# Changing a minibinder's interface with a dienelactone hydrolase family protein

The starting design is a 79-residue minibinder that rests two helices and a connecting loop against its target, a dienelactone hydrolase family protein from Sphingomonadales.

Target sequence: MGVEPVAFDHDGIAYGAALVRPVGTPRGAVLILPTIANRNEAMDRRARMLADAGFVAVIGDFYGARAPADFDAVMQAGRAMMADTPRFREVLNANLMAARQTVPDMPFATIGFCMGGKAVLELARGGADMRAAISFHGLLATDCPASGAIDPVILVCHGDADPMVPRSDVAAFEAEMDAADAAWQLMVFGGAKHGFTDPASDLRDNPAVAYDARADRQSWSAAMLLLDEIFPR

Starting design: MPKVKVVLYRDGSLDVEAEGENAEQAANIAKAGVGLTFVGLGKDIDPNDPRHKEHAAHLEEFAKKHGIDLVIELEDVKQ

The two are predicted to dock like this:
Amino acid sequence: MGVEPVAFDHDGIAYGAALVRPVGTPRGAVLILPTIANRNEAMDRRARMLADAGFVAVIGDFYGARAPADFDAVMQAGRAMMADTPRFREVLNANLMAARQTVPDMPFATIGFCMGGKAVLELARGGADMRAAISFHGLLATDCPASGAIDPVILVCHGDADPMVPRSDVAAFEAEMDAADAAWQLMVFGGAKHGFTDPASDLRDNPAVAYDARADRQSWSAAMLLLDEIFPR
Amino acid sequence: MPKVKVVLYRDGSLDVEAEGENAEQAANIAKAGVGLTFVGLGKDIDPNDPRHKEHAAHLEEFAKKHGIDLVIELEDVKQ
Repeated sequence: MGVEPVAFDHDGIAYGAALVRPVGTPRGAVLILPTIANRNEAMDRRARMLADAGFVAVIGDFYGARAPADFDAVMQAGRAMMADTPRFREVLNANLMAARQTVPDMPFATIGFCMGGKAVLELARGGADMRAAISFHGLLATDCPASGAIDPVILVCHGDADPMVPRSDVAAFEAEMDAADAAWQLMVFGGAKHGFTDPASDLRDNPAVAYDARADRQSWSAAMLLLDEIFPR
Repeated sequence: MPKVKVVLYRDGSLDVEAEGENAEQAANIAKAGVGLTFVGLGKDIDPNDPRHKEHAAHLEEFAKKHGIDLVIELEDVKQ
């Protein structure tokens, strides 16, 4: 399946998002915000699945040309980016705007995994123009809660055993969504940990992350159902 | 069980000390978990905020169940 580059500049840094087109007339477009590892085979697979479902799929780029080559440096760059909420939102909006310019007459949804799961929620909190924001095992907490209405439909697919997201964060997220007058959905998988959508989680030798095949399949099915309702065939 | 101490400062920086069997791996696991947890709470990690204390305790309990004796200390500034 062909991948098209989506080049853009932001704040003096060159970025390269990746675009996959469906066969035939697209139903709409989906920006995929990746894990902290940025674009990889797992994200390419999700883009192909969305393209097979009739969407233009765009995989975002957190780091651009300054992406570190070494895994530990990537982890540090991702943490630094997420910790600076205003700058994080600027980079995320630059990705969304570049994707829109590539497919200018098309409505957008966003999905995201891990860091990308937090990213789609930060876009929604910041007032980004999109139809839906779908988060898979993302951090729910923020230091910049929504200050106005959230227009996209929100779906959060959450692992109850994710040690980085206590249940009090889930409760606070629900209260924030209500205060922002959001249409929100929360799907909670008992026993699922961080990274439950990625089979490679089981190879990380880290008790905080694990693949959960049922949670993976059911969360993806829920996301597709939501996209089908928003973007009719 | 390896012992890991993470000191997390208000600005989000951290120091890690570890000892025992597989200490380097345990330190890396703890550093990753603490680092990811607290970035969701932003740059200002107030050591007196009950929410920050709750997250620290949650990670400590989880780590112990999985064979890491983790202690997280929340501090204002590096001394």

On binder helix 1, Q25 hydrogen-bonds to target D205, I29 lies against target N206 and P207, and L36 and T37 meet target M164. In the loop, V39 touches target R79 and M82, while G40 and K43 form backbone hydrogen bonds with target T142 and A83, respectively. Helix 2 covers target P163, P166 and P207 and makes polar contacts with target S168 and D169.

All structures and binding effects described here come from computational prediction, not from experiment. Each variant is compared with its parent sequence, the best design up to that point.

## 1. Position 40

Changing G to H at position 40 is predicted to impair binding severely. Binder G40 shares a backbone hydrogen bond with target T142, whereas the variant cannot be placed reliably on the target. Glycine fits tight spaces and allows unusual backbone angles, and the loop may need either property. The parent sequence stays.

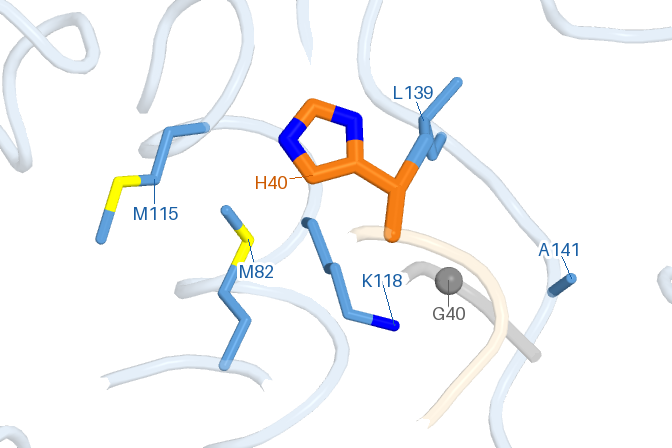
G to H at binder position 40, with the old residue gray, the new side chain orange, and target residues, including M82, K118 and L139, blue. These views use one predicted model apiece and draw its polar contacts as dashes; the discussion ignores those that don't recur across predictions.

## 2. Positions 25, 55 and 66

Together, Q to K at position 25, H to L at position 55 and H to L at position 66 are expected to reduce affinity greatly. In the parent sequence, Q25 bonds to target D205, H55 touches target P166 and bonds to D169, and H66 touches target P207. No dependable bound arrangement emerges for the variant, which is dropped. Leucine cannot replace the hydrogen bond to D169, but the loss cannot be assigned to one change.

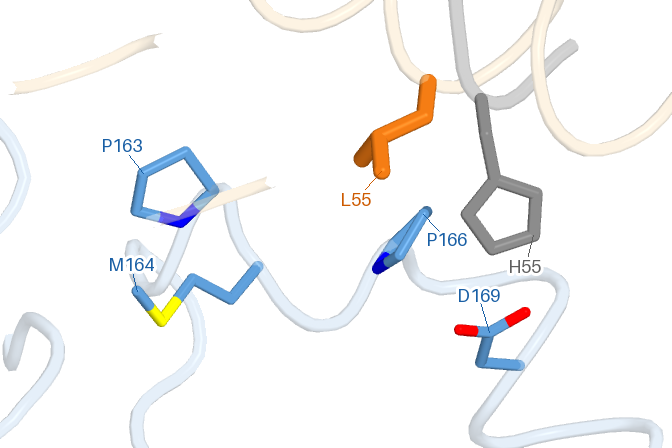
H to L at binder position 55, beside target P163, M164, P166 and D169.

## 3. Positions 29, 36 and 42

This variant combines I to W at position 29, L to F at position 36 and G to P at position 42, and is predicted to impair binding strongly. Binder W29 adds a hydrogen bond to target N206, and F36 reaches beyond target M164 to I36, M75, R79 and M82. Position 42 remains at the fringe. However, binder T37 loses its packing against target M164, as does K43 against target A83. The bulkier rings or the rigid proline may displace their neighbours. None of the changes is kept.

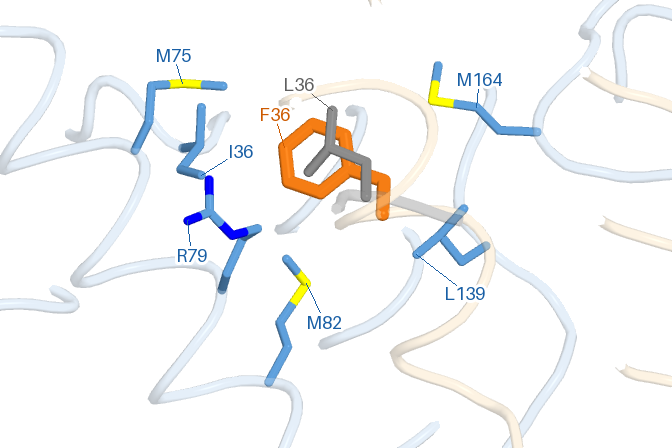
L to F at binder position 36, among target I36, M75, R79, M82 and M164.

## 4. Position 32

A change of A to F at position 32 is expected to enhance affinity. Alanine makes no lasting contact, while phenylalanine meets target M75, M164, H194 and V209. An aromatic ring is compatible with this largely nonpolar patch, although new contacts alone do not establish the cause of a gain. F32 enters the parent sequence.

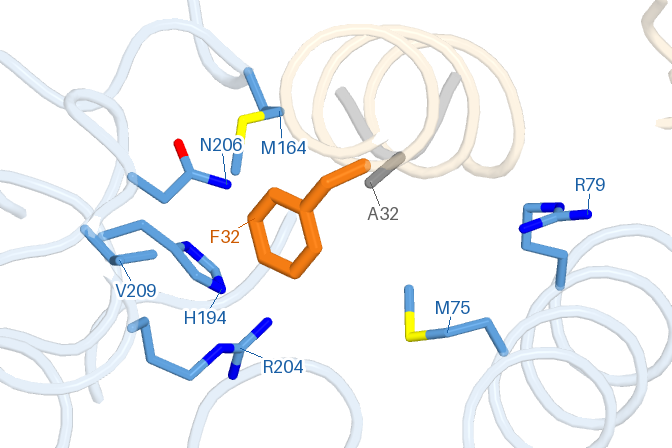
A to F at binder position 32, with target M75, M164, H194 and V209.

## 5. Position 39

The change of V to A at position 39 is predicted to improve binding. Alanine preserves valine's contacts with target R79 and M82 and adds a backbone hydrogen bond to target A83. The backbone of binder G40 trades target T142 for K118, that of K43 gains target D143, and F32 loses target H194. A smaller side chain plausibly lets the loop backbone settle against the target. A39 is carried forward.

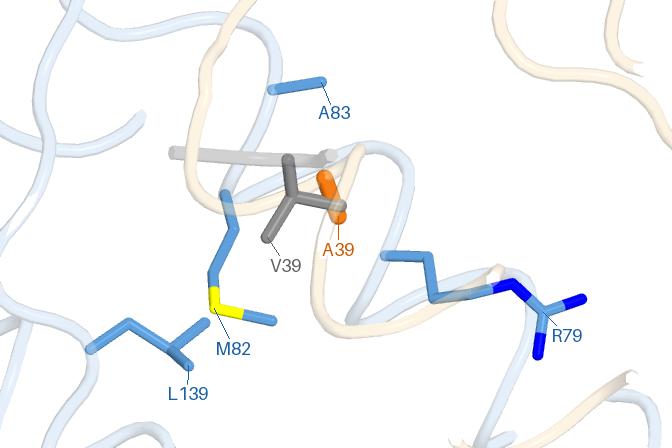
V to A at binder position 39, near target R79, M82 and A83.

## 6. Position 58

Changing H to V at position 58 leaves predicted binding about the same. Histidine rests on target P163 and P166, which valine only grazes. Elsewhere, binder L36 gains target M82, and Q25 loses its bond to target D205. The histidine's packing appears dispensable, and the parent sequence stands.

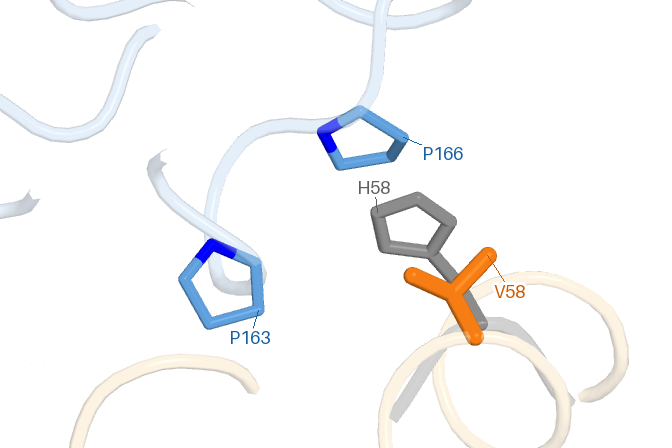
H to V at binder position 58, opposite target P163 and P166.

## 7. Position 32

With F to S at position 32, affinity is expected to hold roughly steady. The ring's contacts with target M75, M164 and V209 disappear, and serine merely brushes target N206. The contacts do not explain why serine matches phenylalanine when alanine does not. The parent sequence keeps F32.

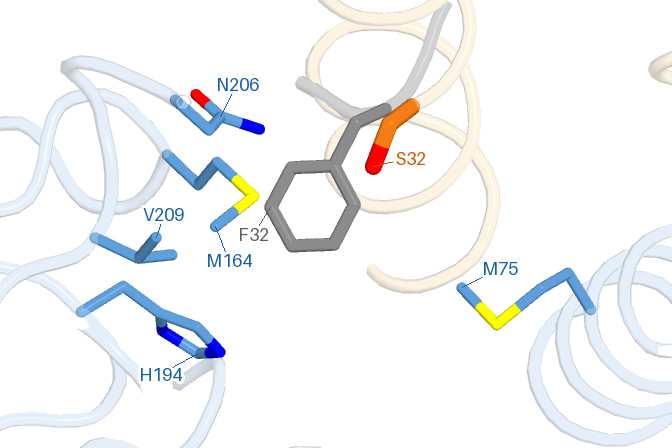
F to S at binder position 32, with target M75, M164, N206 and V209.

## 8. Position 58

Little effect on binding is predicted for H to F at position 58. Both rings lie against target P163 and P166, suggesting that histidine's polar atoms add little here. H58 remains.

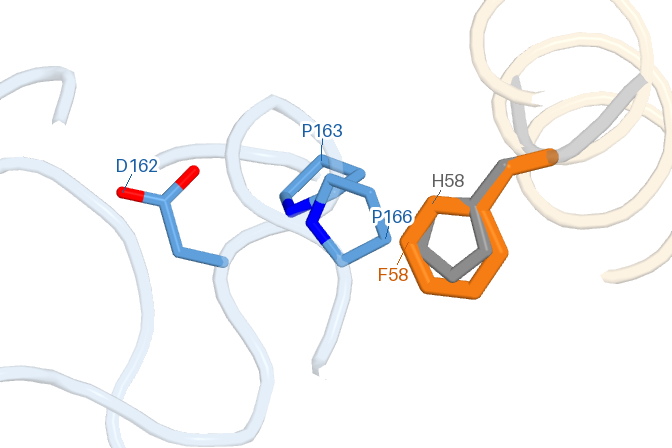
H to F at binder position 58, alongside target D162, P163 and P166.

## 9. Position 25

The variant with Q to Y at position 25 is expected to have similar affinity. Tyrosine, like glutamine, hydrogen-bonds to the backbone of target D205, and it also leans against that residue. The added contact brings no evident benefit, so Q25 stays.

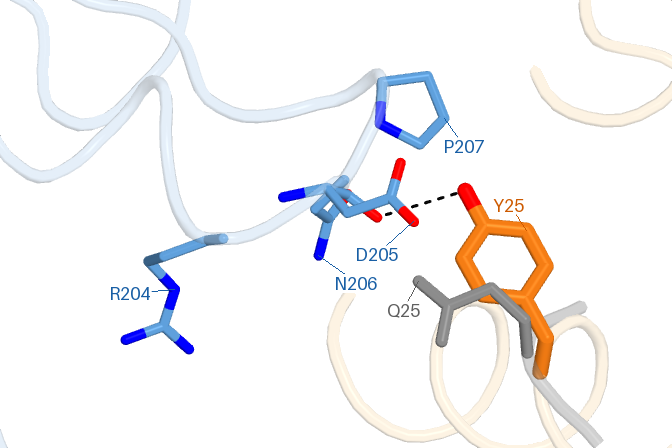
Q to Y at binder position 25, near target R204, D205, N206 and P207.

## 10. Position 39

Changing A to L at position 39 is expected to reduce affinity sharply. Leucine still touches target R79 but gives up target M82 and the backbone bond to A83. Binder K43 also loses its backbone bonds to target A83 and D143. The longer side chain probably pushes the loop out of place, a cost that new contacts from binder K31 and F32 to target D72 and H194 do not offset. A39 is retained.

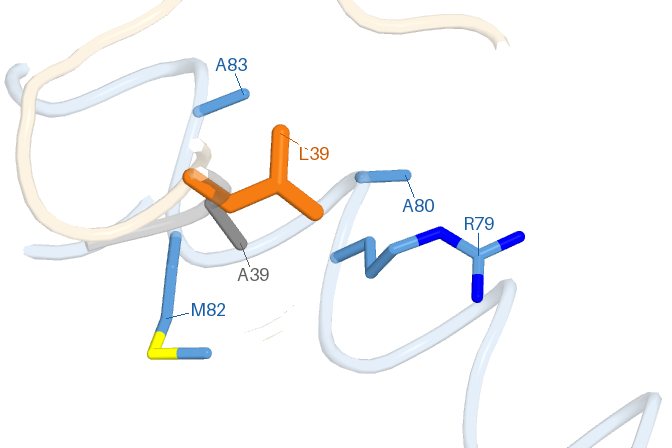
A to L at binder position 39, beside target R79, A80, M82 and A83.

## 11. Position 25

Predicted binding is essentially unchanged by Q to S at position 25. The shorter serine loses the hydrogen bond to target D205 and scarcely reaches that residue, so the bond seems to contribute little. The change is not adopted.

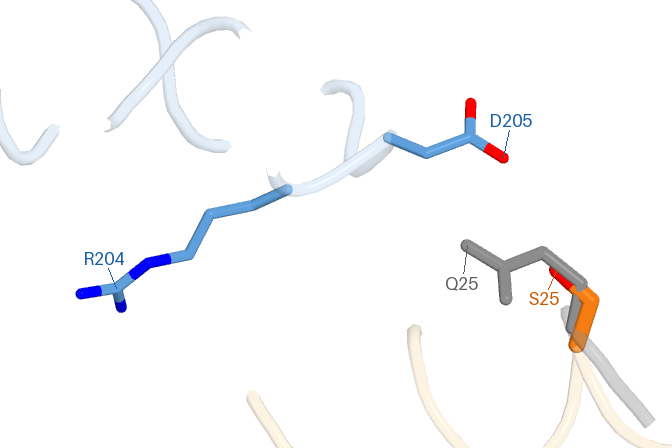
Q to S at binder position 25, with target R204 and D205.

## 12. Positions 35, 37 and 58

The combination of G to Y at position 35, T to A at position 37 and H to N at position 58 is predicted to improve binding. Where glycine hardly meets target R79, Y35 lies across target M75, Q76 and R79. Binder A37 keeps threonine's contact with target M164. N58 still touches target P166 and replaces packing against P163 with a hydrogen bond to its backbone.

Binder N28 and F32 also gain target F71, and K31 forms a salt bridge with target D72, while the loop loses bonds to target K118 and D143. Broader coverage of the target helix may explain the gain, but no change is tested alone. All three join the parent sequence.

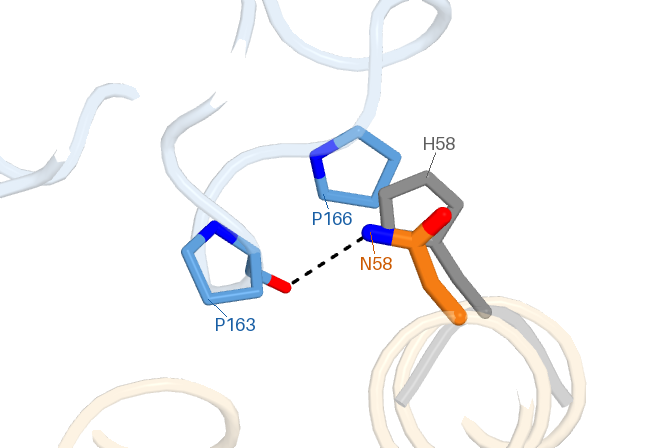
H to N at binder position 58, next to target P163 and P166.

## 13. Position 32

A change of F to N at position 32 is expected to leave affinity much as it is. Of the ring's target partners, F71, M75, M164, H194 and V209, asparagine keeps only M75. Binder N28 and L36 lose contacts too. As with serine, the outcome does not track the lost packing. F32 stays.

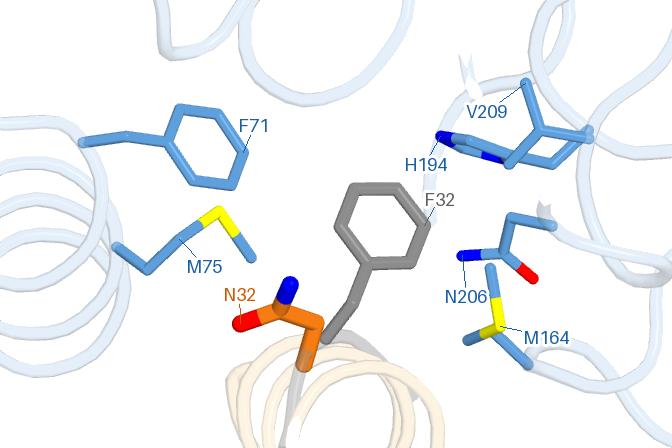
F to N at binder position 32, among target F71, M75, M164, H194 and V209.

## 14. Position 39

Changing A to W at position 39 is predicted to impair binding. Tryptophan adds contacts with target I36, M75, G78 and L139, and binder K43 gains a bond to target R79. Yet position 39 loses its backbone bond to target A83, and binder F32 parts from target M164 and H194. Valine, leucine and tryptophan all lack that bond, which may be why each trails alanine. Size alone is an incomplete guide, since tryptophan costs its parent sequence less than leucine does. The variant is set aside.

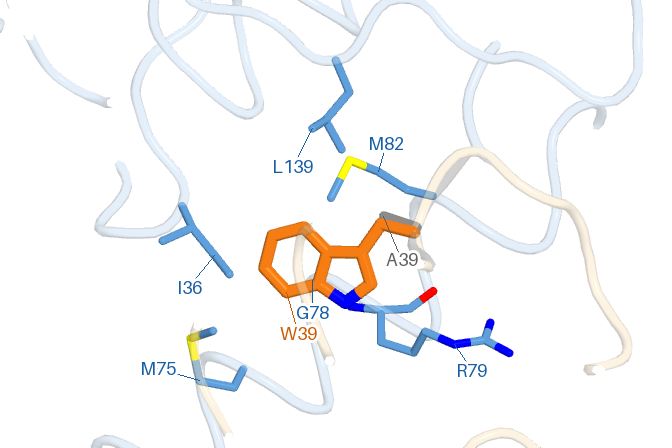
A to W at binder position 39, with target I36, M75, G78, R79, M82 and L139.

## 15. Positions 23, 33 and 76

Taken together, A to P at position 23, G to M at position 33 and D to E at position 76 have little predicted effect on binding. Binder positions 23 and 76 make no stable target contact before or after. M33 meets target M164 and A208, where glycine only skims M164, but binder F32 loses target F71 and L36 loses target L139. These shifts may cancel, and the parent sequence is kept.

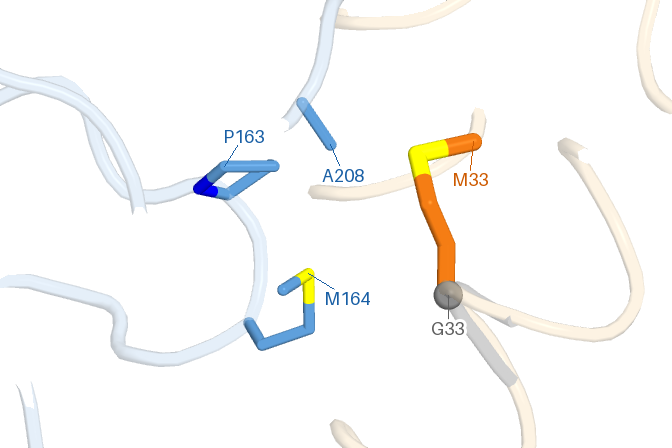
G to M at binder position 33, near target P163, M164 and A208.

## The final design and what the target favors

Variant 12 is the best design, with far better predicted binding than the start. It carries F32, Y35, A37, A39 and N58.

Final sequence: MPKVKVVLYRDGSLDVEAEGENAEQAANIAKFGVYLAFAGLGKDIDPNDPRHKEHAANLEEFAKKHGIDLVIELEDVKQ

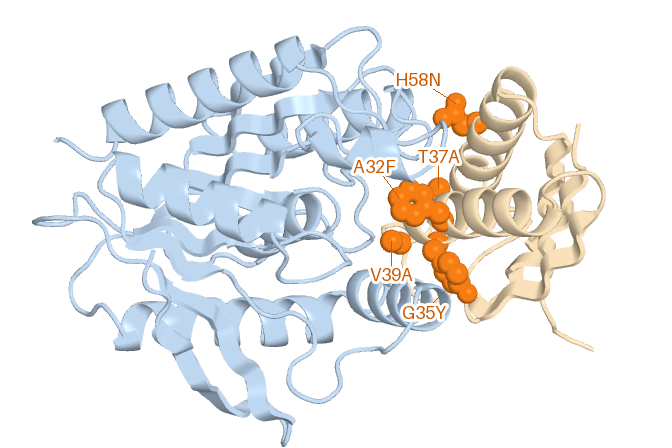
The final complex, with the target pale blue, the binder pale orange, and side chains that differ from the start as orange spheres.

The predictions most clearly favor small residues in the binder loop: alanine at 39 and glycine at 40, whose backbones bond to target A83, T142 and D143. They disfavor valine, leucine or tryptophan at 39 and histidine at 40.

On helix 1, the favored design places nonpolar I29, L36 and A37 against a target surface that includes P207 and M164, with aromatic F32 and Y35 beside target M75. Phenylalanine outperforms alanine at 32, but serine and asparagine do about as well as phenylalanine, and Y35, A37 and N58 are supported only as a set. On helix 2, L59, F62 and H66 cover target prolines, and H55 supplies a polar ring for target P166 and D169, though none is varied alone. Binder positions 25 and 58 accept quite different side chains.

The predictions argue against combining K25, L55 and L66, or W29, F36 and P42, in the binder, and above all against extra bulk that costs the loop its backbone bonds to target A83.